Target: conserved protein of unknown function (DUF2442 domain) from the endosymbiont GvMRE of Glomus versiforme.

Target sequence, possibly a single domain: MTRLQEVLQSFRQNERIDVLKKIEEITSGAGKISIVNLVVGEEKITAQLNDGRELSIPIDWFAKWGIENATTDKLKKYEIWEGEEIYFPDLDEVLGIEKFTDGFDAPCE

Starting nanobody, numbered sequentially along the chain: EVQLQASGGGFVQPGGSLRLSCAASGYTLSDYPVGWFRQAPGKEREFVSAIGSGSGSRTYYADSVKGRFTISRDNSKNTVYLQMNSLRAEDTATYYCAPPLGNYGGSSEVNYGYWGQGTQVTVSS

All structures and binding effects here were computed; none were measured.

## Mutant 1: Y104E

Y104E was flagged as probably looser than the running best, the starting nanobody. In CDR3, Y104 had rested against target L20, I23, V36 and I80 and hydrogen-bonded to the backbone of V36. With glutamate, no reliable complex emerged. A shorter, charged side chain was presumably a poor match for these greasy neighbors.

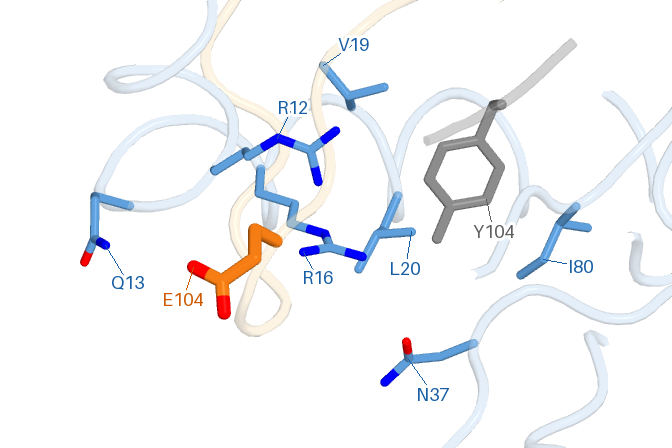
Y104E laid onto the earlier pose near target R16, V19, L20 and I80, with the old side chain gray, the new one orange and target residues blue. Throughout, dashed lines are the polar contacts of just the one model drawn; a bond that most other predictions lack is treated as absent in the text.

## Mutant 2: I51A

The I51A variant showed essentially unchanged predicted binding. Isoleucine and alanine alike only grazed target W81 from CDR2, suggesting that this side chain contributed little to the interface. The binder shifted, and its S57 lost a hydrogen bond to target Y87 at no evident cost. The swap was not kept.

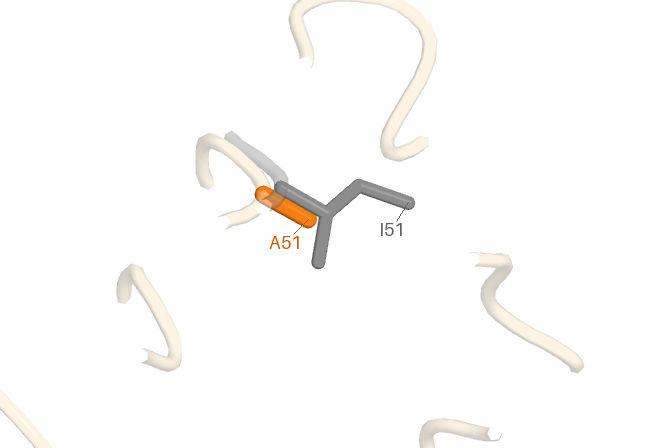
I51A, with no target residue close enough to be drawn.

## Mutant 3: R58Y

For R58Y against the target, the prediction was favorable. In CDR2, R58 had formed a salt bridge with target E85 and lain against Y87 and V94. Tyrosine preserved those nonpolar contacts, hydrogen-bonded to E85 and also reached target W81, while binder Y60 gained contact with target E82. The ring probably covered this aromatic strand surface better, with its hydroxyl still satisfying the acid. This became the running best.

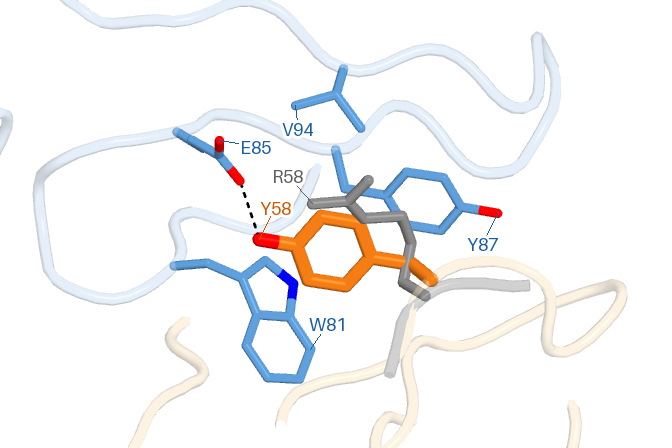
R58Y beside target W81, E85, Y87 and V94.

## Mutant 4: Y58L

Under Y58L, modelled binding was worse. Leucine still met target W81 and Y87, but lost V94 and could not hydrogen-bond to E85. Binder Y60 picked up a bond to E85 and gave up its contact with target E82. Hydrophobicity alone was apparently no substitute for tyrosine's reach and polar tip, so Y58 stayed.

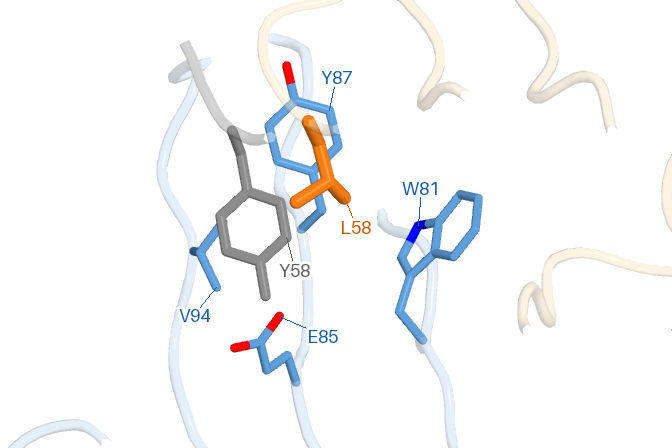
Y58L beside target W81, E85, Y87 and V94.

## Mutant 5: N103P

The computed effect of N103P was favorable for binding. In CDR3, N103 had made a backbone-to-backbone hydrogen bond with target I80. Proline retained it and added contact with target Y78. The pose moved, separating binder P33 from target W81 and binder Y104 from target I23, and breaking the backbone bond between binder G105 and target E82. The new contact, perhaps with a stiffer loop, seemed to outweigh these losses. N103P joined R58Y in the running best.

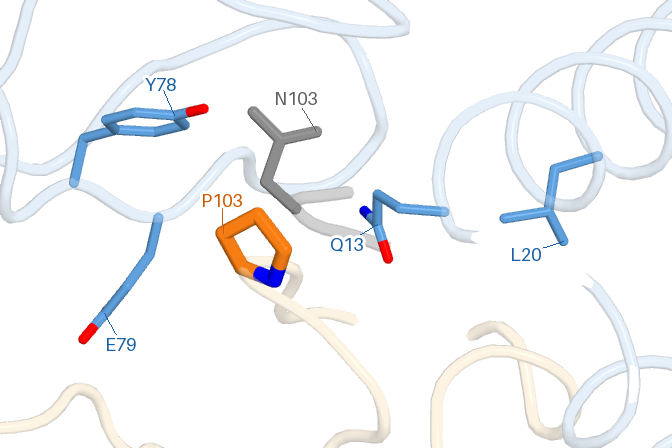
N103P with target Q13, L20, Y78 and E79.

## Mutant 6: L101F

Following L101F, predicted binding was sharply reduced. In the running best, this CDR3 leucine had no persistent contact with the target, yet phenylalanine left the binder without a credible placement. Lost contacts could not explain that. The larger, stiffer side chain may have disturbed how the loop sat against the target.

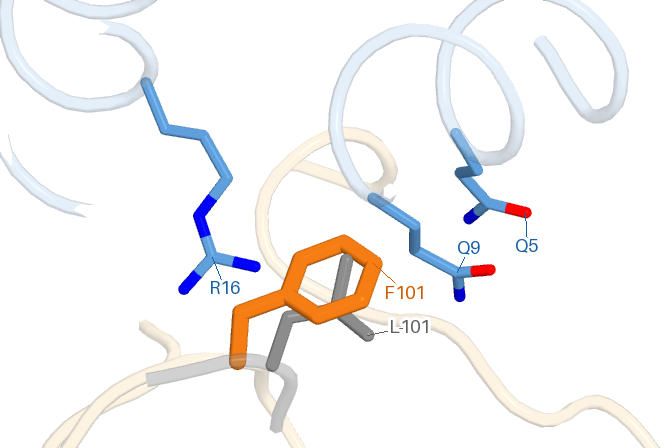
L101F laid onto the earlier pose, near target Q5, Q9 and R16.

## Mutant 7: S53N

S53N was flagged as probably far looser than the running best. In CDR2, S53 had hydrogen-bonded to target E79 through both its backbone and its hydroxyl. The asparagine mutant could not be placed with confidence. An amide can also donate hydrogen bonds, but its extra length probably spoiled this close arrangement around the carboxylate.

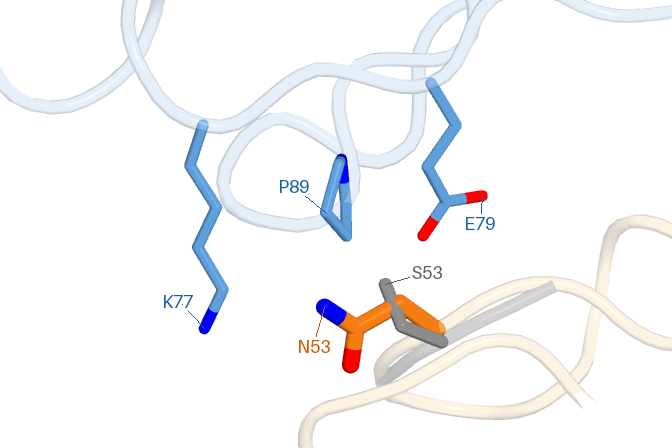
S53N laid onto the earlier pose, near target K77, E79 and P89.

## Mutant 8: S53V

The S53V variant showed greatly reduced binding in the prediction. Valine removed the hydroxyl that had bonded to target E79 and put a branched, nonpolar group in its place. No dependable complex was found, suggesting that a fairly compact side chain was insufficient without serine's shape and polarity.

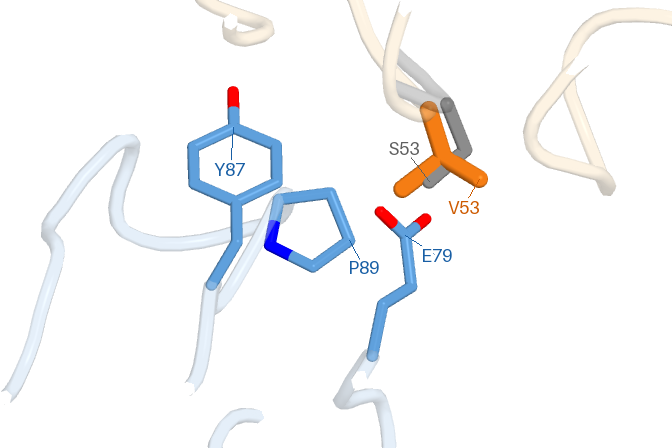
S53V laid onto the earlier pose, near target E79, Y87 and P89.

## Mutant 9: Y58R

For Y58R against the target, the prediction was strongly unfavorable. The restored arginine touched target W81, Y87 and V94, as tyrosine had, and replaced the hydrogen bond to E85 with a salt bridge. Binder L101 also gained contact with target R16. These contacts did not account for so large a drop, though its direction agreed with mutant 3. A flat, rigid ring may simply have fitted better than a flexible chain.

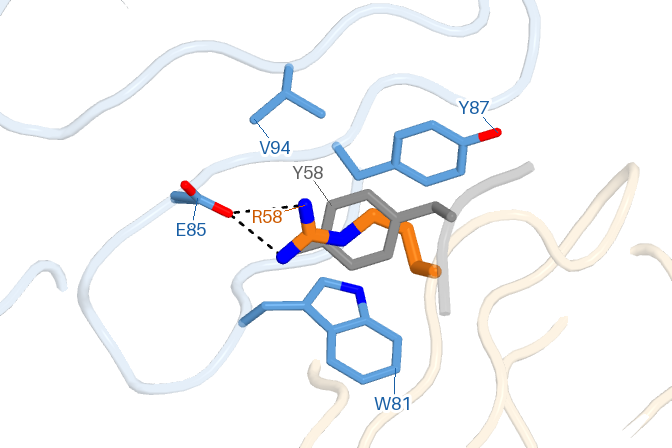
Y58R beside target W81, E85, Y87 and V94.

## Mutant 10: G105S

Under G105S, computed binding was much worse. In CDR3, G105 had paired its backbone with that of target I80 through a hydrogen bond. With serine, the complex was no longer well defined. Glycine allows close approach and backbone angles that other residues disfavor, and either property could have been needed at this strand.

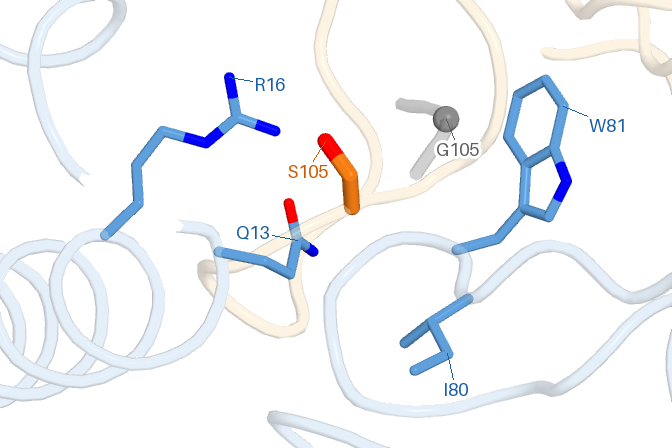
G105S laid onto the earlier pose, near target Q13, R16, I80 and W81.

## Mutant 11: G52Y

The modelled effect of G52Y was highly unfavorable for binding. This CDR2 glycine had only brushed target E79 and W81, and the tyrosine mutant yielded no trustworthy pose. Such light contact need not have meant spare room: a large ring probably crowded the target strand or distorted the loop carrying binder S53.

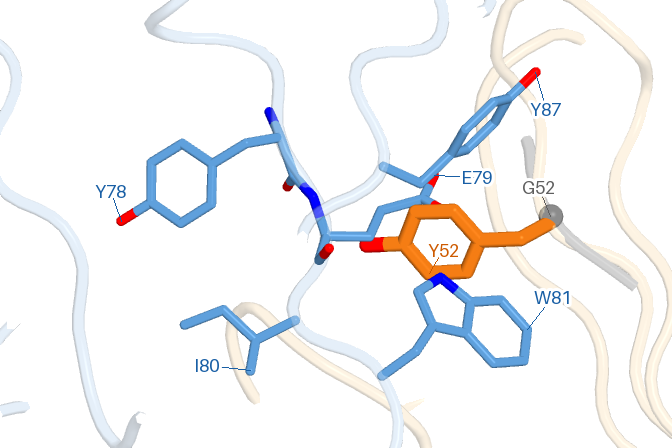
G52Y laid onto the earlier pose, near target Y78, E79, I80, W81 and Y87.

## Mutant 12: V110I

Following V110I, predicted binding was about the same. In CDR3, V110 had made only glancing contact with target L20, and isoleucine found no lasting partner. Binder P33 regained contact with target W81 without a clear benefit. The position appeared peripheral in this pose, and valine was retained.

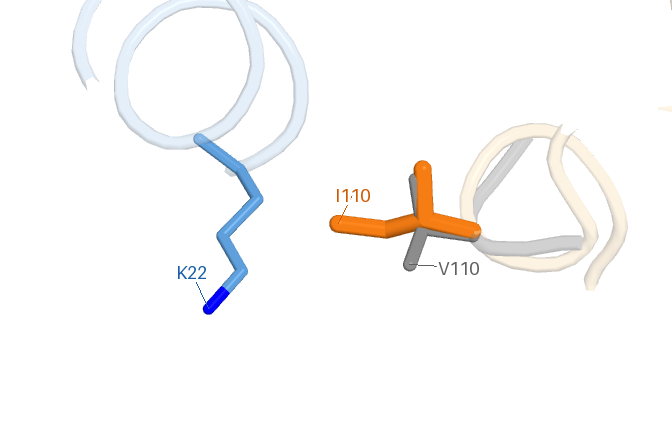
V110I near target K22, with the old binder laid onto the new pose.

## Mutant 13: S53R

S53R was flagged as probably much looser than the running best. Arginine kept serine's backbone bond to target E79 and replaced the hydroxyl bond with a salt bridge. It also lay against target K77, E79 and P89 and hydrogen-bonded to the backbone of Y78. The added contacts did not explain the decline. The binder did shift, so accommodating the long side chain may have compromised the overall fit.

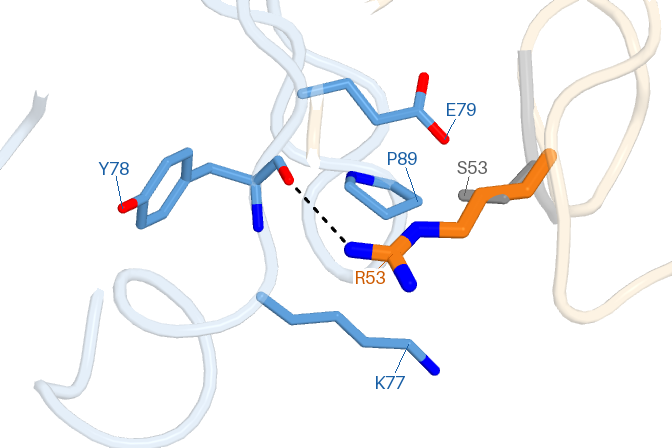
S53R with target K77, Y78, E79 and P89.

## Mutant 14: Y27F

The Y27F variant showed improved predicted binding. In the running best, Y27 of CDR1 had lacked a stable target contact, whereas phenylalanine settled against L8 on the target's N-terminal helix. The pose changed: binder V2 met target Q5, and binder Y32 met target F11 and hydrogen-bonded to R12. Removing the hydroxyl plausibly let the ring sit against a nonpolar part of the helix and drew its neighbors in. The running best now carried R58Y, N103P and Y27F.

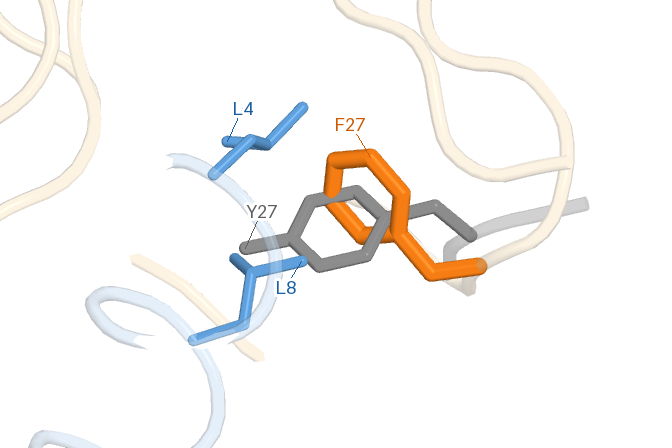
Y27F near target L4 and L8, with the old binder laid onto the new pose.

## Mutant 15: L101F

For L101F, now on the F27 background, the prediction was strongly unfavorable. Here binder L101 had touched target V7, and its backbone had hydrogen-bonded to S10 and to the backbone of F11. Phenylalanine exchanged all this for a backbone bond to target R12. The pose moved, and binder V2, F27 and Y32 lost their respective contacts with target Q5, L8 and F11. As in mutant 6, the ring seemed incompatible with the loop's seating.

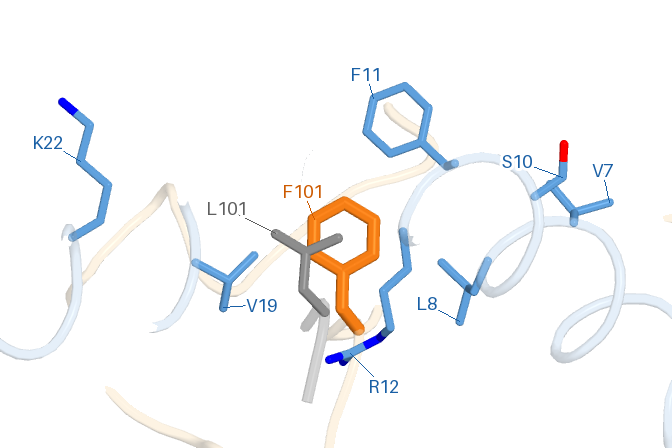
L101F with target V7, L8, S10, F11 and R12.

## Mutant 16: S53R

Under S53R on the F27 background, modelled binding was worse. Arginine again replaced serine's hydroxyl bond to target E79 with a salt bridge and made the other contacts seen in mutant 13, this time also reaching F11. In CDR3, binder Y104 and N111 engaged target K22, and binder V110 met target E25. However, binder L101 lost its backbone bonds to target S10 and F11. The local gains may have come at the expense of the fit along the helix.

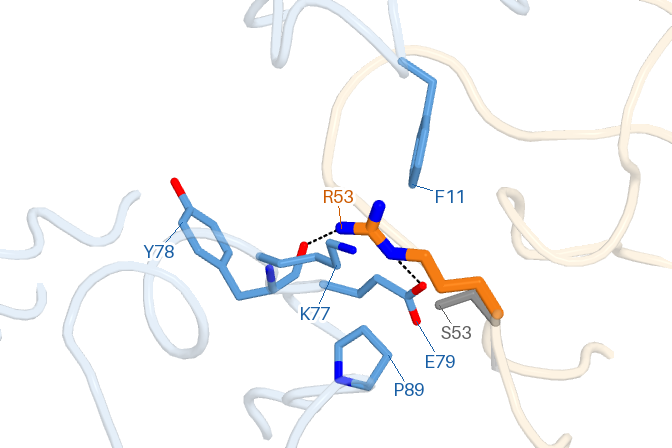
S53R with target F11, K77, Y78, E79 and P89.

## Mutant 17: Y58N

The computed effect of Y58N was very unfavorable for binding. Binder Y58 had spanned target W81, Y87 and V94 while bonding to E85, and with asparagine no convincing complex formed. The small amide likely offered too little nonpolar surface and too little reach. Like leucine and arginine, it lacked tyrosine's combination of a ring and a hydroxyl.

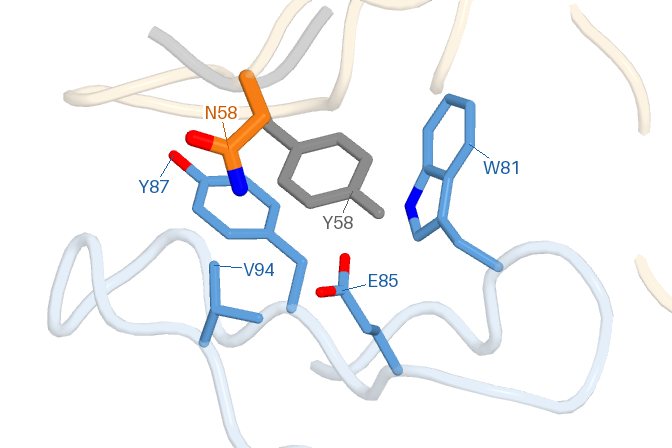
Y58N laid onto the earlier pose, near target W81, E85, Y87 and V94.

## Mutant 18: S53D

Following S53D, predicted binding was greatly reduced. Aspartate replaced the hydroxyl that had bonded to target E79 with a negative charge, and the binder's placement became uncertain. Repulsion between the acids was a likely contributor. Since neutral and positive replacements had also fared poorly, the broader preference seemed to be for serine's small size and hydrogen-bond donor together.

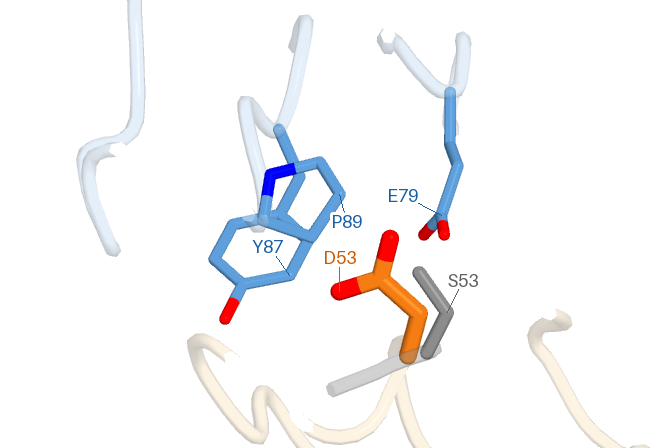
S53D laid onto the earlier pose, near target E79, Y87 and P89.

## The final design

The best design overall was mutant 14, carrying Y27F, R58Y and N103P. Its predicted binding was far better than that of the starting nanobody, and its interface was modelled with confidence.

Final sequence: EVQLQASGGGFVQPGGSLRLSCAASGFTLSDYPVGWFRQAPGKEREFVSAIGSGSGSYTYYADSVKGRFTISRDNSKNTVYLQMNSLRAEDTATYYCAPPLGPYGGSSEVNYGYWGQGTQVTVSS

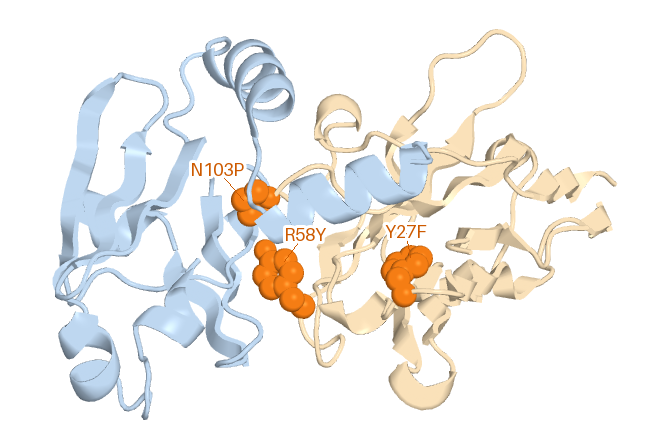
The whole final complex, with the target pale blue, the binder pale orange and side chains that differ from the start as orange spheres.

## What the predictions favored

On the target's strands, the predictions favored tyrosine at binder position 58, covering target W81, Y87 and V94 and bonding to E85, and serine at 53, holding target E79 by backbone and hydroxyl. In CDR3, they favored proline at 103 against target Y78, tyrosine at 104 against I80 and bonded to the V36 backbone, and glycine at 105. The backbones of binder P103 and G105 both paired with target I80. Binder S57 bonded to target Y87 and D92, and binder Y60 and S107 to target E82, though these positions were never varied.

On the target's N-terminal helix, the predictions favored phenylalanine at binder position 27 against target L8, and leucine at 101 beside target V7, with its backbone bonded to S10 and F11. Binder Y32, P99, P100 and Y114, also untested, extended this largely nonpolar surface.

The swaps to avoid were added side chains at the binder's glycines 52 and 105, phenylalanine at 101, glutamate at 104, and every replacement tried for S53 or Y58. The swaps at 51 and 110 made little difference. Arginine formed salt bridges at both 53 and 58, yet the predictions preferred neutral, hydroxyl-bearing side chains sized to each site.